# Reviewing an antibody Fv against a helix-turn-helix protein from Streptobacillus moniliformis

The target is a helix-turn-helix domain protein from the bacterium Streptobacillus moniliformis; the chain used here may be one domain of it. Helix-turn-helix folds are best known for binding DNA. The binder is an antibody Fv, a heavy-chain and a light-chain variable domain, and its residues are numbered sequentially along each chain. The structures are predicted and the binding outcomes are computed from them; nothing here has been measured.

Target sequence: MKKSSNFKFRLKEALKIKNISQRMLALQTNLAPATIANYLNGRNSAKYENIEKISKVLNVDPQWLDGYDVPFSNLYANYSFTAEEKKYLDNWLNTNQLYFDSLNITSIDKENLKQAMIESFIRSLKNKDK

Starting binder: VH: EVQLQQSGAELVKPGASVKLSCTASGFDLAFWFMHWVKQRPEQGLEWIGRILLVIGDLKYDPKFQGKATITADTSSNTAYLQLSSLTSEDTAVYYCARGLTMIYWGQGTTLTVSS VL: DIVLTQSQKFMSTSVGDRVSVTCKASQNVDDYLAWYQQKPGQSPKALIYSASNRYSGVPDRFTGSGSGTDFTLTISNVQSEDLAEYFCQQLYNSPLTFGGGTKLEIK

Folding the sequences together gives this model.
Amino acid sequence: MKKSSNFKFRLKEALKIKNISQRMLALQTNLAPATIANYLNGRNSAKYENIEKISKVLNVDPQWLDGYDVPFSNLYANYSFTAEEKKYLDNWLNTNQLYFDSLNITSIDKENLKQAMIESFIRSLKNKDK
Amino acid sequence: EVQLQQSGAELVKPGASVKLSCTASGFDLAFWFMHWVKQRPEQGLEWIGRILLVIGDLKYDPKFQGKATITADTSSNTAYLQLSSLTSEDTAVYYCARGLTMIYWGQGTTLTVSS
Amino acid sequence: DIVLTQSQKFMSTSVGDRVSVTCKASQNVDDYLAWYQQKPGQSPKALIYSASNRYSGVPDRFTGSGSGTDFTLTISNVQSEDLAEYFCQQLYNSPLTFGGGTKLEIK
């Protein structure tokens, strides 16, 4: 695997992309706020254990977060959707979009819910032996 | 092998619209940042915007708001750049690039806007 | 918008020389700066990420340095194939702006 970035940059971008504050990340990872701040200013490097904790909260691939040239999310990287399966998934998610928009929850929780639905969909496809 | 194959050269009249394409092979475009970049000889490289389909992330340089529309189609593994209300200022080479740090680049598409 | 200024639009050098291409940011971009090489008729090629890290396959003679606002790409032992235009790009904030470019000519 080739590096194309570093953890400091990827963490900064992931917080922007996911619209999550440093404080909220610290709360959801159970890491001290100073730990997150020191990662972002480059004073500390992160042990892989903390990279994994952060990647789970942010719903990104831990190798992507660590600066490697890999997909942003590895959830579906090992499943090759056909064109018809992708269309079916898109329709299924769009049908549920108004429900997601009506929920009074954070955007990260909405993404986690969408991810759980996609995981269930993939599991269903694997059980059909297609 | 990672490849970005862009559509062929375009010659269009002012006021028209054009849709440029960038087809990915060797990876699933939905899971990667895809950027569009404009290059004119005396103006250098200008970042137009980016898309990440899996989360719906779409960003533009404000000066391309209203001019450029970035879309992508997961079934064809293709990113698109649509340019509207073309003027001579839109004559340029347009590149697509993959990755947050833009490692992989397409070969470029030359757009000429001429009456 | 963060403006990147490459003050030298053209530079001329000889094989074996050392040359430095500069890039100055209008505000602090930390080390979120990349360097690209574009040979005539080709697409840009990524050389440096995070101000000082070479991508895999980039020769050791290419060295990036700097942080904050002042950045330098140094090419030691210049080779004839280094005839190219060199661009910096900041990745600190959108829009992800580029420098104006520096054309390196080999005598």

## The site and the starting interface

The site is strongly basic. One target helix presents K8, R10, K12 and K16, with F9, E13 and I17 among them. Beside it lie a polar loop, K2 to N6, and a greasier one around V70, P71 and F72, with Y76 close by.

In the starting model the heavy chain covers the greasy loop with F31, W32, F33, L52 and I55. Heavy-chain R50 pairs with target E13, and R98 with target D69. The light chain faces the basic helix: D30 and D31 form salt bridges with K8, while Y32, L91 and Y92 lie along F9 and K12. This design is the first template.

## Heavy-chain CDR-H1 and light-chain CDR-L1

The first mutant joins heavy-chain W32Y in CDR-H1 with light-chain Y32F in CDR-L1. In terms of binding the target, W32Y/Y32F presumably makes the binder superior to the template, so both swaps are carried forward. Heavy-chain W32 lies against target D69, V70 and P71; Y32 keeps the last two. Light-chain F32 keeps Y's contacts with K8, F9 and K12. Both positions stay aromatic, which probably preserves the packing, but the gain can't be assigned to either swap.

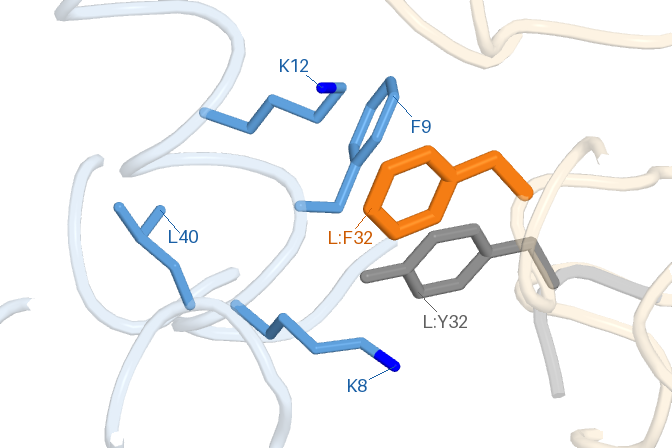
Light-chain Y32F near target K8, F9 and K12, with the old side chain in gray, the new one in orange and the target's residues in blue. In every panel, a dashed line is a polar contact in that particular model; a bond that most other predictions lack is treated as absent in the text.

The next mutant pairs heavy-chain Y32M with I55L, in CDR-H2. In the Y32M/I55L mutant, the binder's predicted hold on the target is much weaker, and the template stays. M32 still touches V70 and P71, but without an aromatic ring. I55 rests on I17, F72 and Q115, whereas L55 keeps only F72. The narrower contact at 55 may contribute, though the two swaps aren't separated.

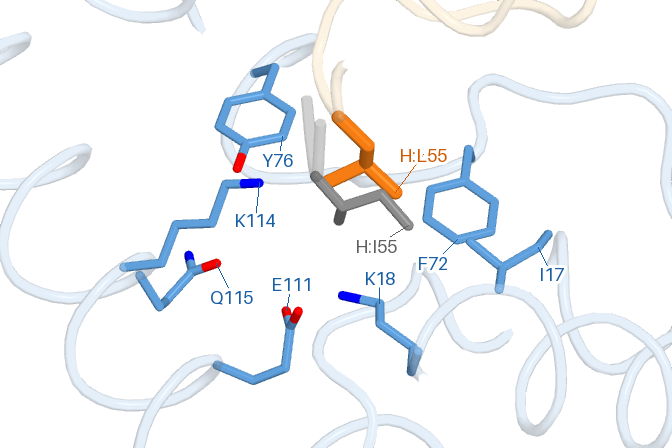
Heavy-chain I55L beside target I17, F72 and Q115.

## Light-chain CDR-L3 and the basic helix

Here a single swap, light-chain Y92E, changes CDR-L3. With Y92E, this binder is predicted to grip the target better, and E92 joins the template. Y92 lies against K12 and makes a backbone hydrogen bond to K16. E92 keeps that bond and replaces the packing with a salt bridge to K12. A negative charge plausibly suits this lysine-rich helix better than a neutral ring.

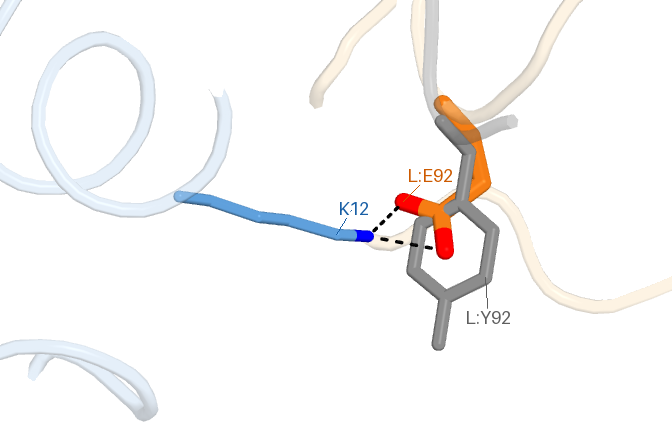
Light-chain Y92E facing target K12.

Another mutant combines heavy-chain L100I, in CDR-H3, with light-chain D30N, in CDR-L1. With L100I/D30N in place, predicted binding is far weaker than for the template, which stays. In the template, L100 packs against F9 and E13, and D30 pairs with K8. The model gives no dependable placement for the mutant, so its contacts can't be read. D30N does remove a negative charge opposite a lysine, a likely cost, but L100I may matter as much.

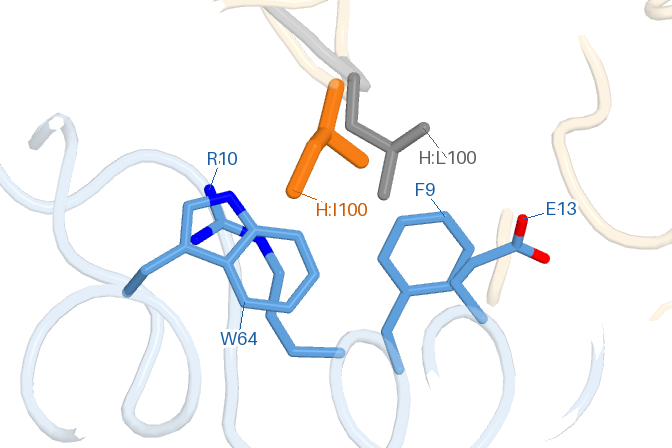
Heavy-chain L100I, laid onto the earlier design's pose, near target F9, R10, E13 and W64.

Light-chain E92I returns to CDR-L3 alone. In terms of binding the target, E92I presumably makes the binder inferior to the template, so E92 remains. I92 keeps the backbone hydrogen bond to K16 but has no charge to offer K12, and the salt bridge goes. That loss is the likeliest reason.

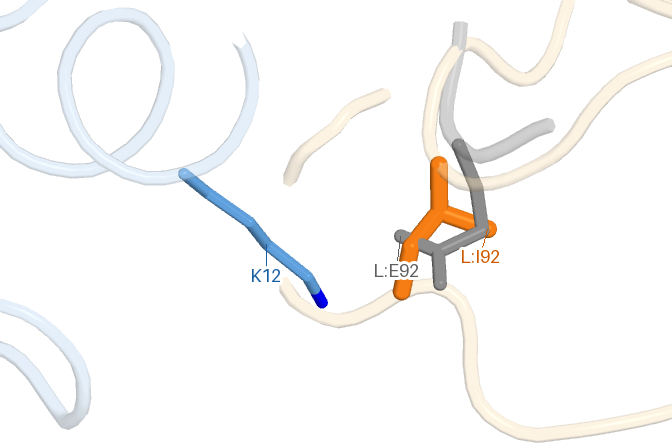
Light-chain E92I at target K12.

## The heavy-chain edge, CDR-H1 to CDR-H2

This mutant carries heavy-chain A30K, in CDR-H1, and L53A, in CDR-H2. In the A30K/L53A mutant, the binder's predicted hold on the target is stronger, and both swaps enter the template. A30 has no steady contact, while K30 hydrogen-bonds to Y76 and forms a salt bridge with D90. L53 only grazes D90, and A53 touches nothing reliably. The new positive charge near an acidic residue probably helps, though L53A could share the credit.

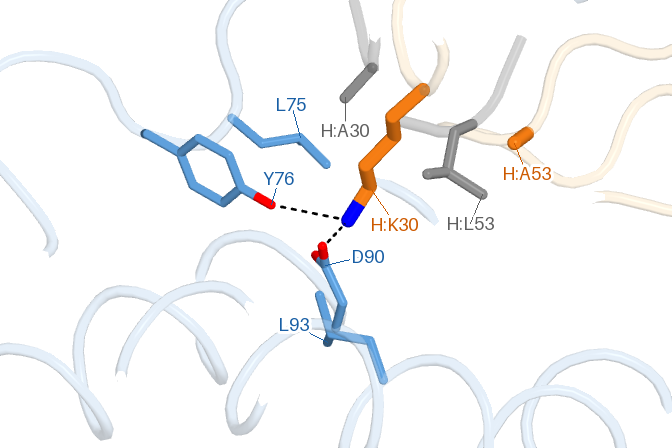
Heavy-chain A30K and L53A near target Y76 and D90.

Heavy-chain I55P, in CDR-H2, is tried alone. With I55P, this binder is predicted to grip the target worse, so I55 stays. P55 still packs on F72 and adds a backbone hydrogen bond to N112, yet heavy-chain F33 loses its own contact with F72. Proline's rigidity may disturb the loop, but the contacts alone don't settle the matter.

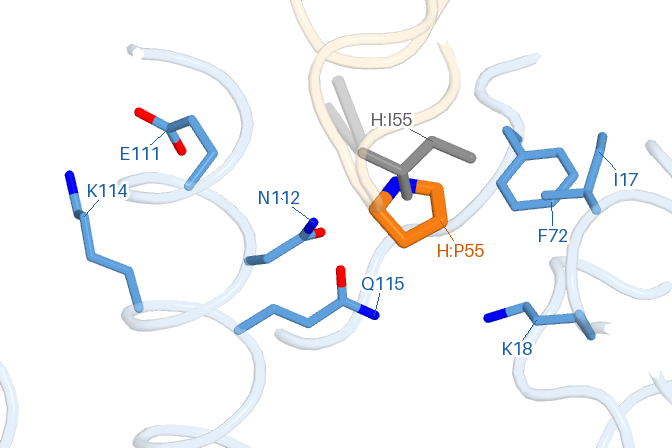
Heavy-chain I55P beside target F72 and N112.

## Aromatic contacts and the light-chain loops

The next mutant pairs heavy-chain Y32H, in CDR-H1, with light-chain Y49F, a framework position. With Y32H/Y49F in place, predicted binding is far weaker than for the template, which is kept. Y32 covers V70 and P71, and Y49 lies on K3, S4 and S5. No trustworthy pose emerges for the mutant. H is smaller and more polar than Y, a plausible handicap against V70 and P71, but the part played by Y49F is unknown.

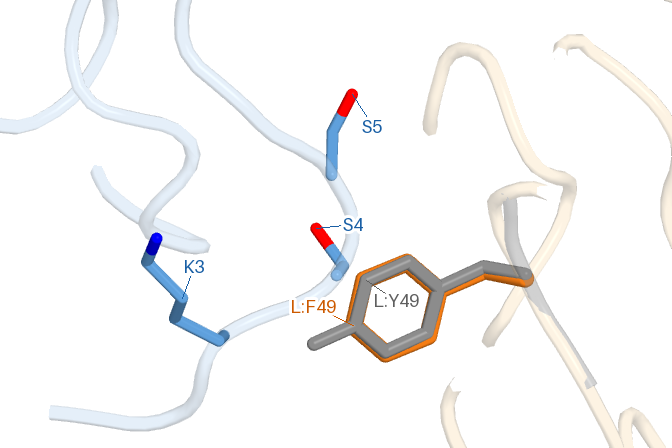
Light-chain Y49F, laid onto the earlier design's pose, near target K3, S4 and S5.

Heavy-chain Y32M appears again, now with light-chain E92K. In terms of binding the target, Y32M/E92K presumably makes the binder far inferior to the template, and neither swap is kept. E92 pairs with K12 and makes backbone hydrogen bonds to K12 and K16. The mutant's binding pose is too uncertain to show what replaces them. K92 would put a positive charge near other positive charges, so repulsion is a reasonable suspect, alongside the lost ring at 32.

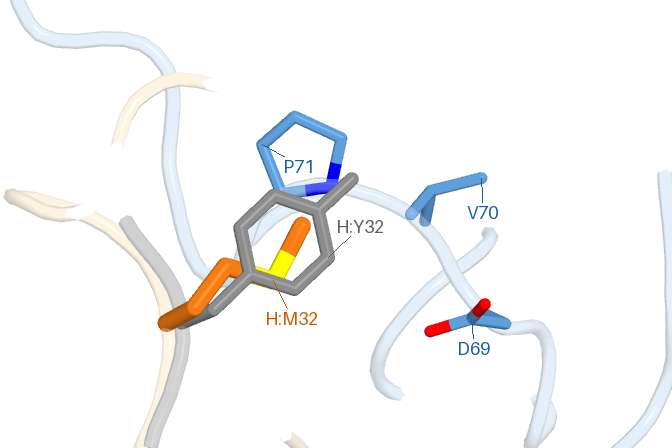
Heavy-chain Y32M, laid onto the earlier design's pose, near target D69, V70 and P71.

Two conservative-looking swaps follow: heavy-chain T101S, in CDR-H3, and light-chain L91Y, in CDR-L3. In the T101S/L91Y mutant, the binder's predicted hold on the target is much weaker, and the template stands. S101 keeps T101's hydrogen bond to the backbone of S4, and Y91 still packs on F9 as L91 does. The listed contacts don't explain the drop; the bulk of Y91 is one possibility.

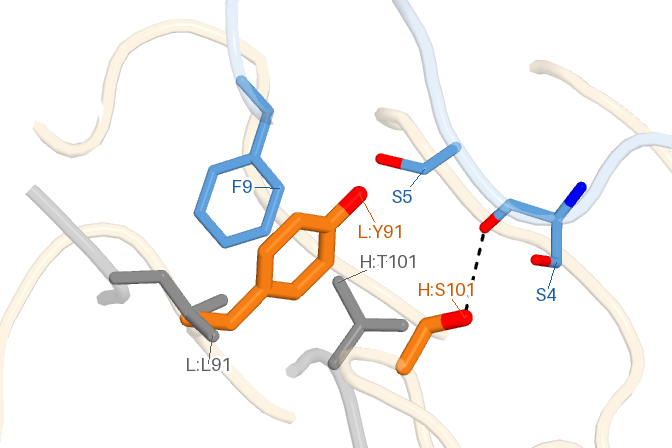
Heavy-chain T101S and light-chain L91Y near target S4, S5 and F9.

Light-chain E92A and N93T sit side by side in CDR-L3. With E92A/N93T, this binder is predicted to grip the target far worse, so E92 and N93 remain. The modelled binder settles in a different position, and neither A92 nor T93 keeps a steady contact. N93 only brushes K16 in the template, so losing the charge of E92 is the likelier cause, though the pair was changed together.

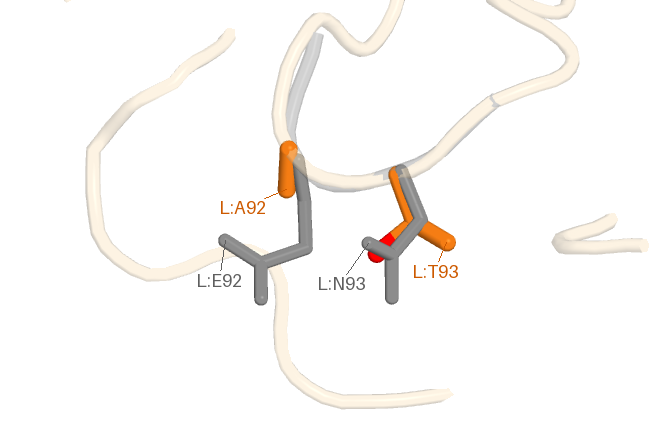
Light-chain E92A and N93T, with the old binder laid onto the new pose and no target residue close enough to be drawn.

Light-chain Y49Q, at the framework position, is joined by L91I, in CDR-L3. With Y49Q/L91I in place, predicted binding is far weaker than for the template, which does not change. Y49 rests on K3, S4 and S5, and L91 on F9; the mutant has no reliable pose to compare. Q49 lacks an aromatic ring, which may cost packing, but L91I can't be cleared.

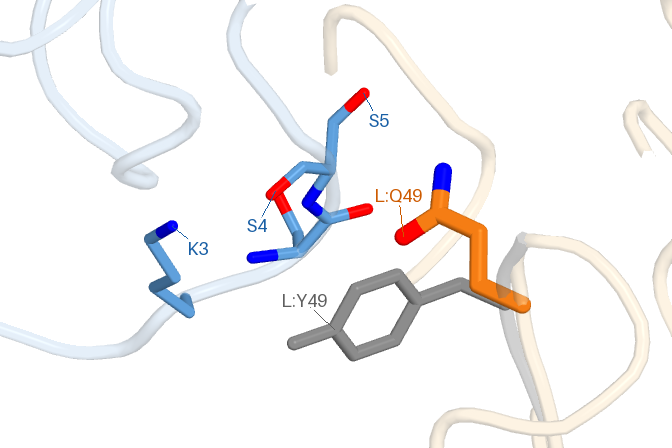
Light-chain Y49Q, laid onto the earlier design's pose, near target K3, S4 and S5.

## Heavy-chain CDR-H3 and CDR-H1

This mutant joins heavy-chain V54L, in CDR-H2, to T101E, in CDR-H3. In terms of binding the target, V54L/T101E presumably makes the binder superior to the template, and both swaps are carried forward. T101 has one hydrogen bond to the backbone of S4. E101 instead forms a salt bridge with R10, hydrogen-bonds to S5 and packs on S5 and F9. V54 packs on L75, while L54 has only slight contact with F72 and S73. The acid opposite R10 is the likelier source of the gain, but V54L isn't tested apart.

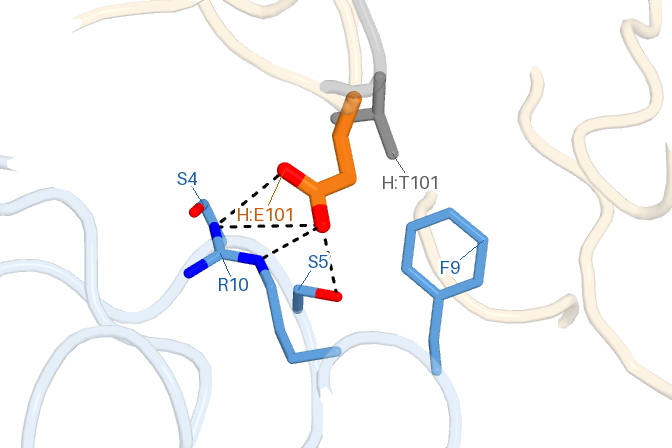
Heavy-chain T101E near target S4, S5, F9 and R10.

Heavy-chain F31H, in CDR-H1, now comes with E101L. In the F31H/E101L mutant, the binder's predicted hold on the target is much weaker, and the template stays. H31 retains F31's packing on P71 and Y76 and its backbone-to-backbone hydrogen bond with F72. L101 packs only on S4, giving up the salt bridge with R10 and the contacts with S5 and F9. The lost charge looks the more likely culprit, though the swaps came together.

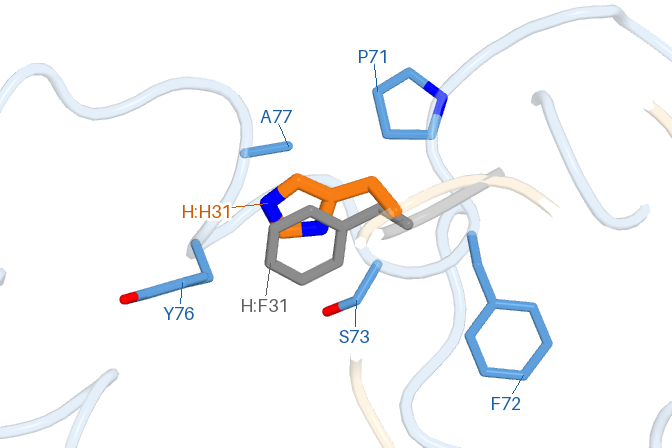
Heavy-chain F31H near target P71, F72 and Y76.

F31H is then paired with heavy-chain Y32W, its neighbour in CDR-H1. With F31H/Y32W, this binder is predicted to grip the target about the same, so the template keeps F31 and Y32. H31 loses the contact with Y76 but gains a hydrogen bond to the backbone of S73, and W32 adds D69 to V70 and P71. These exchanges may roughly balance.

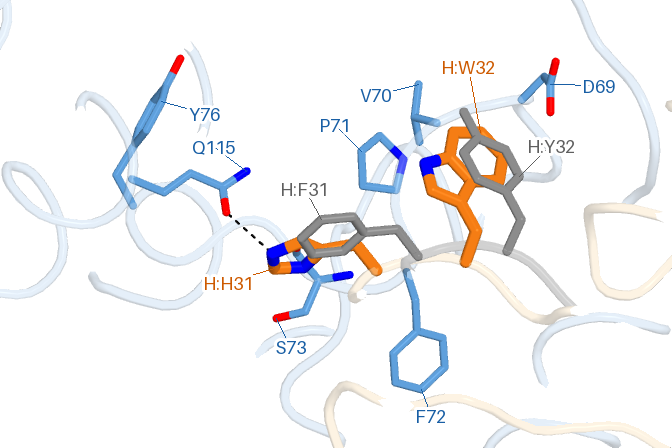
Heavy-chain F31H and Y32W near target D69, V70, P71, S73 and Y76.

## The final design

The best design is the template that came out of V54L/T101E, and its computed binding is far better than the starting binder's. It carries heavy-chain A30K, W32Y, L53A, V54L and T101E, with light-chain Y32F and Y92E.

Final binder: VH: EVQLQQSGAELVKPGASVKLSCTASGFDLKFYFMHWVKQRPEQGLEWIGRILALIGDLKYDPKFQGKATITADTSSNTAYLQLSSLTSEDTAVYYCARGLEMIYWGQGTTLTVSS VL: DIVLTQSQKFMSTSVGDRVSVTCKASQNVDDFLAWYQQKPGQSPKALIYSASNRYSGVPDRFTGSGSGTDFTLTISNVQSEDLAEYFCQQLENSPLTFGGGTKLEIK

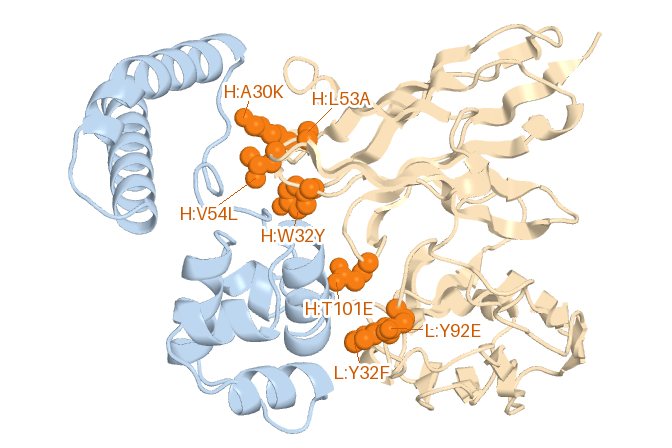
The whole final complex, with the target in pale blue, the binder in pale orange and the side chains that differ from the start as orange spheres.

## What this target wants from a binder

The predictions favor acids facing the basic helix. Light-chain 92 is the clearest case: E beats both Y and I in single swaps, and the mutants with K or A there also do badly, though each carries a second change. Heavy-chain 101 points the same way, with E reaching R10, but every test there is paired. Light-chain D30 and D31, opposite K8, are worth keeping; only D30 was varied, and not alone.

Against V70 and P71, heavy-chain 32 seems to want a large aromatic, Y or W; the mutants with M or H fare far worse, always with a partner swap. At heavy-chain 55, I is favored beside F72: P is worse alone, and L is doubtful. Light-chain L91 on F9 and Y49 on the polar loop are also best left alone, although no single swap isolates either. Heavy-chain R50 and R98, paired with E13 and D69, were never varied, so keeping them is caution rather than a tested lesson.

The heavy-chain edge is less certain. K30 arrives with a predicted gain, but its contacts with Y76 and D90 are not among the confident ones in the final model. What to avoid, above all, is placing positive or merely greasy side chains where an acid meets K12 or R10.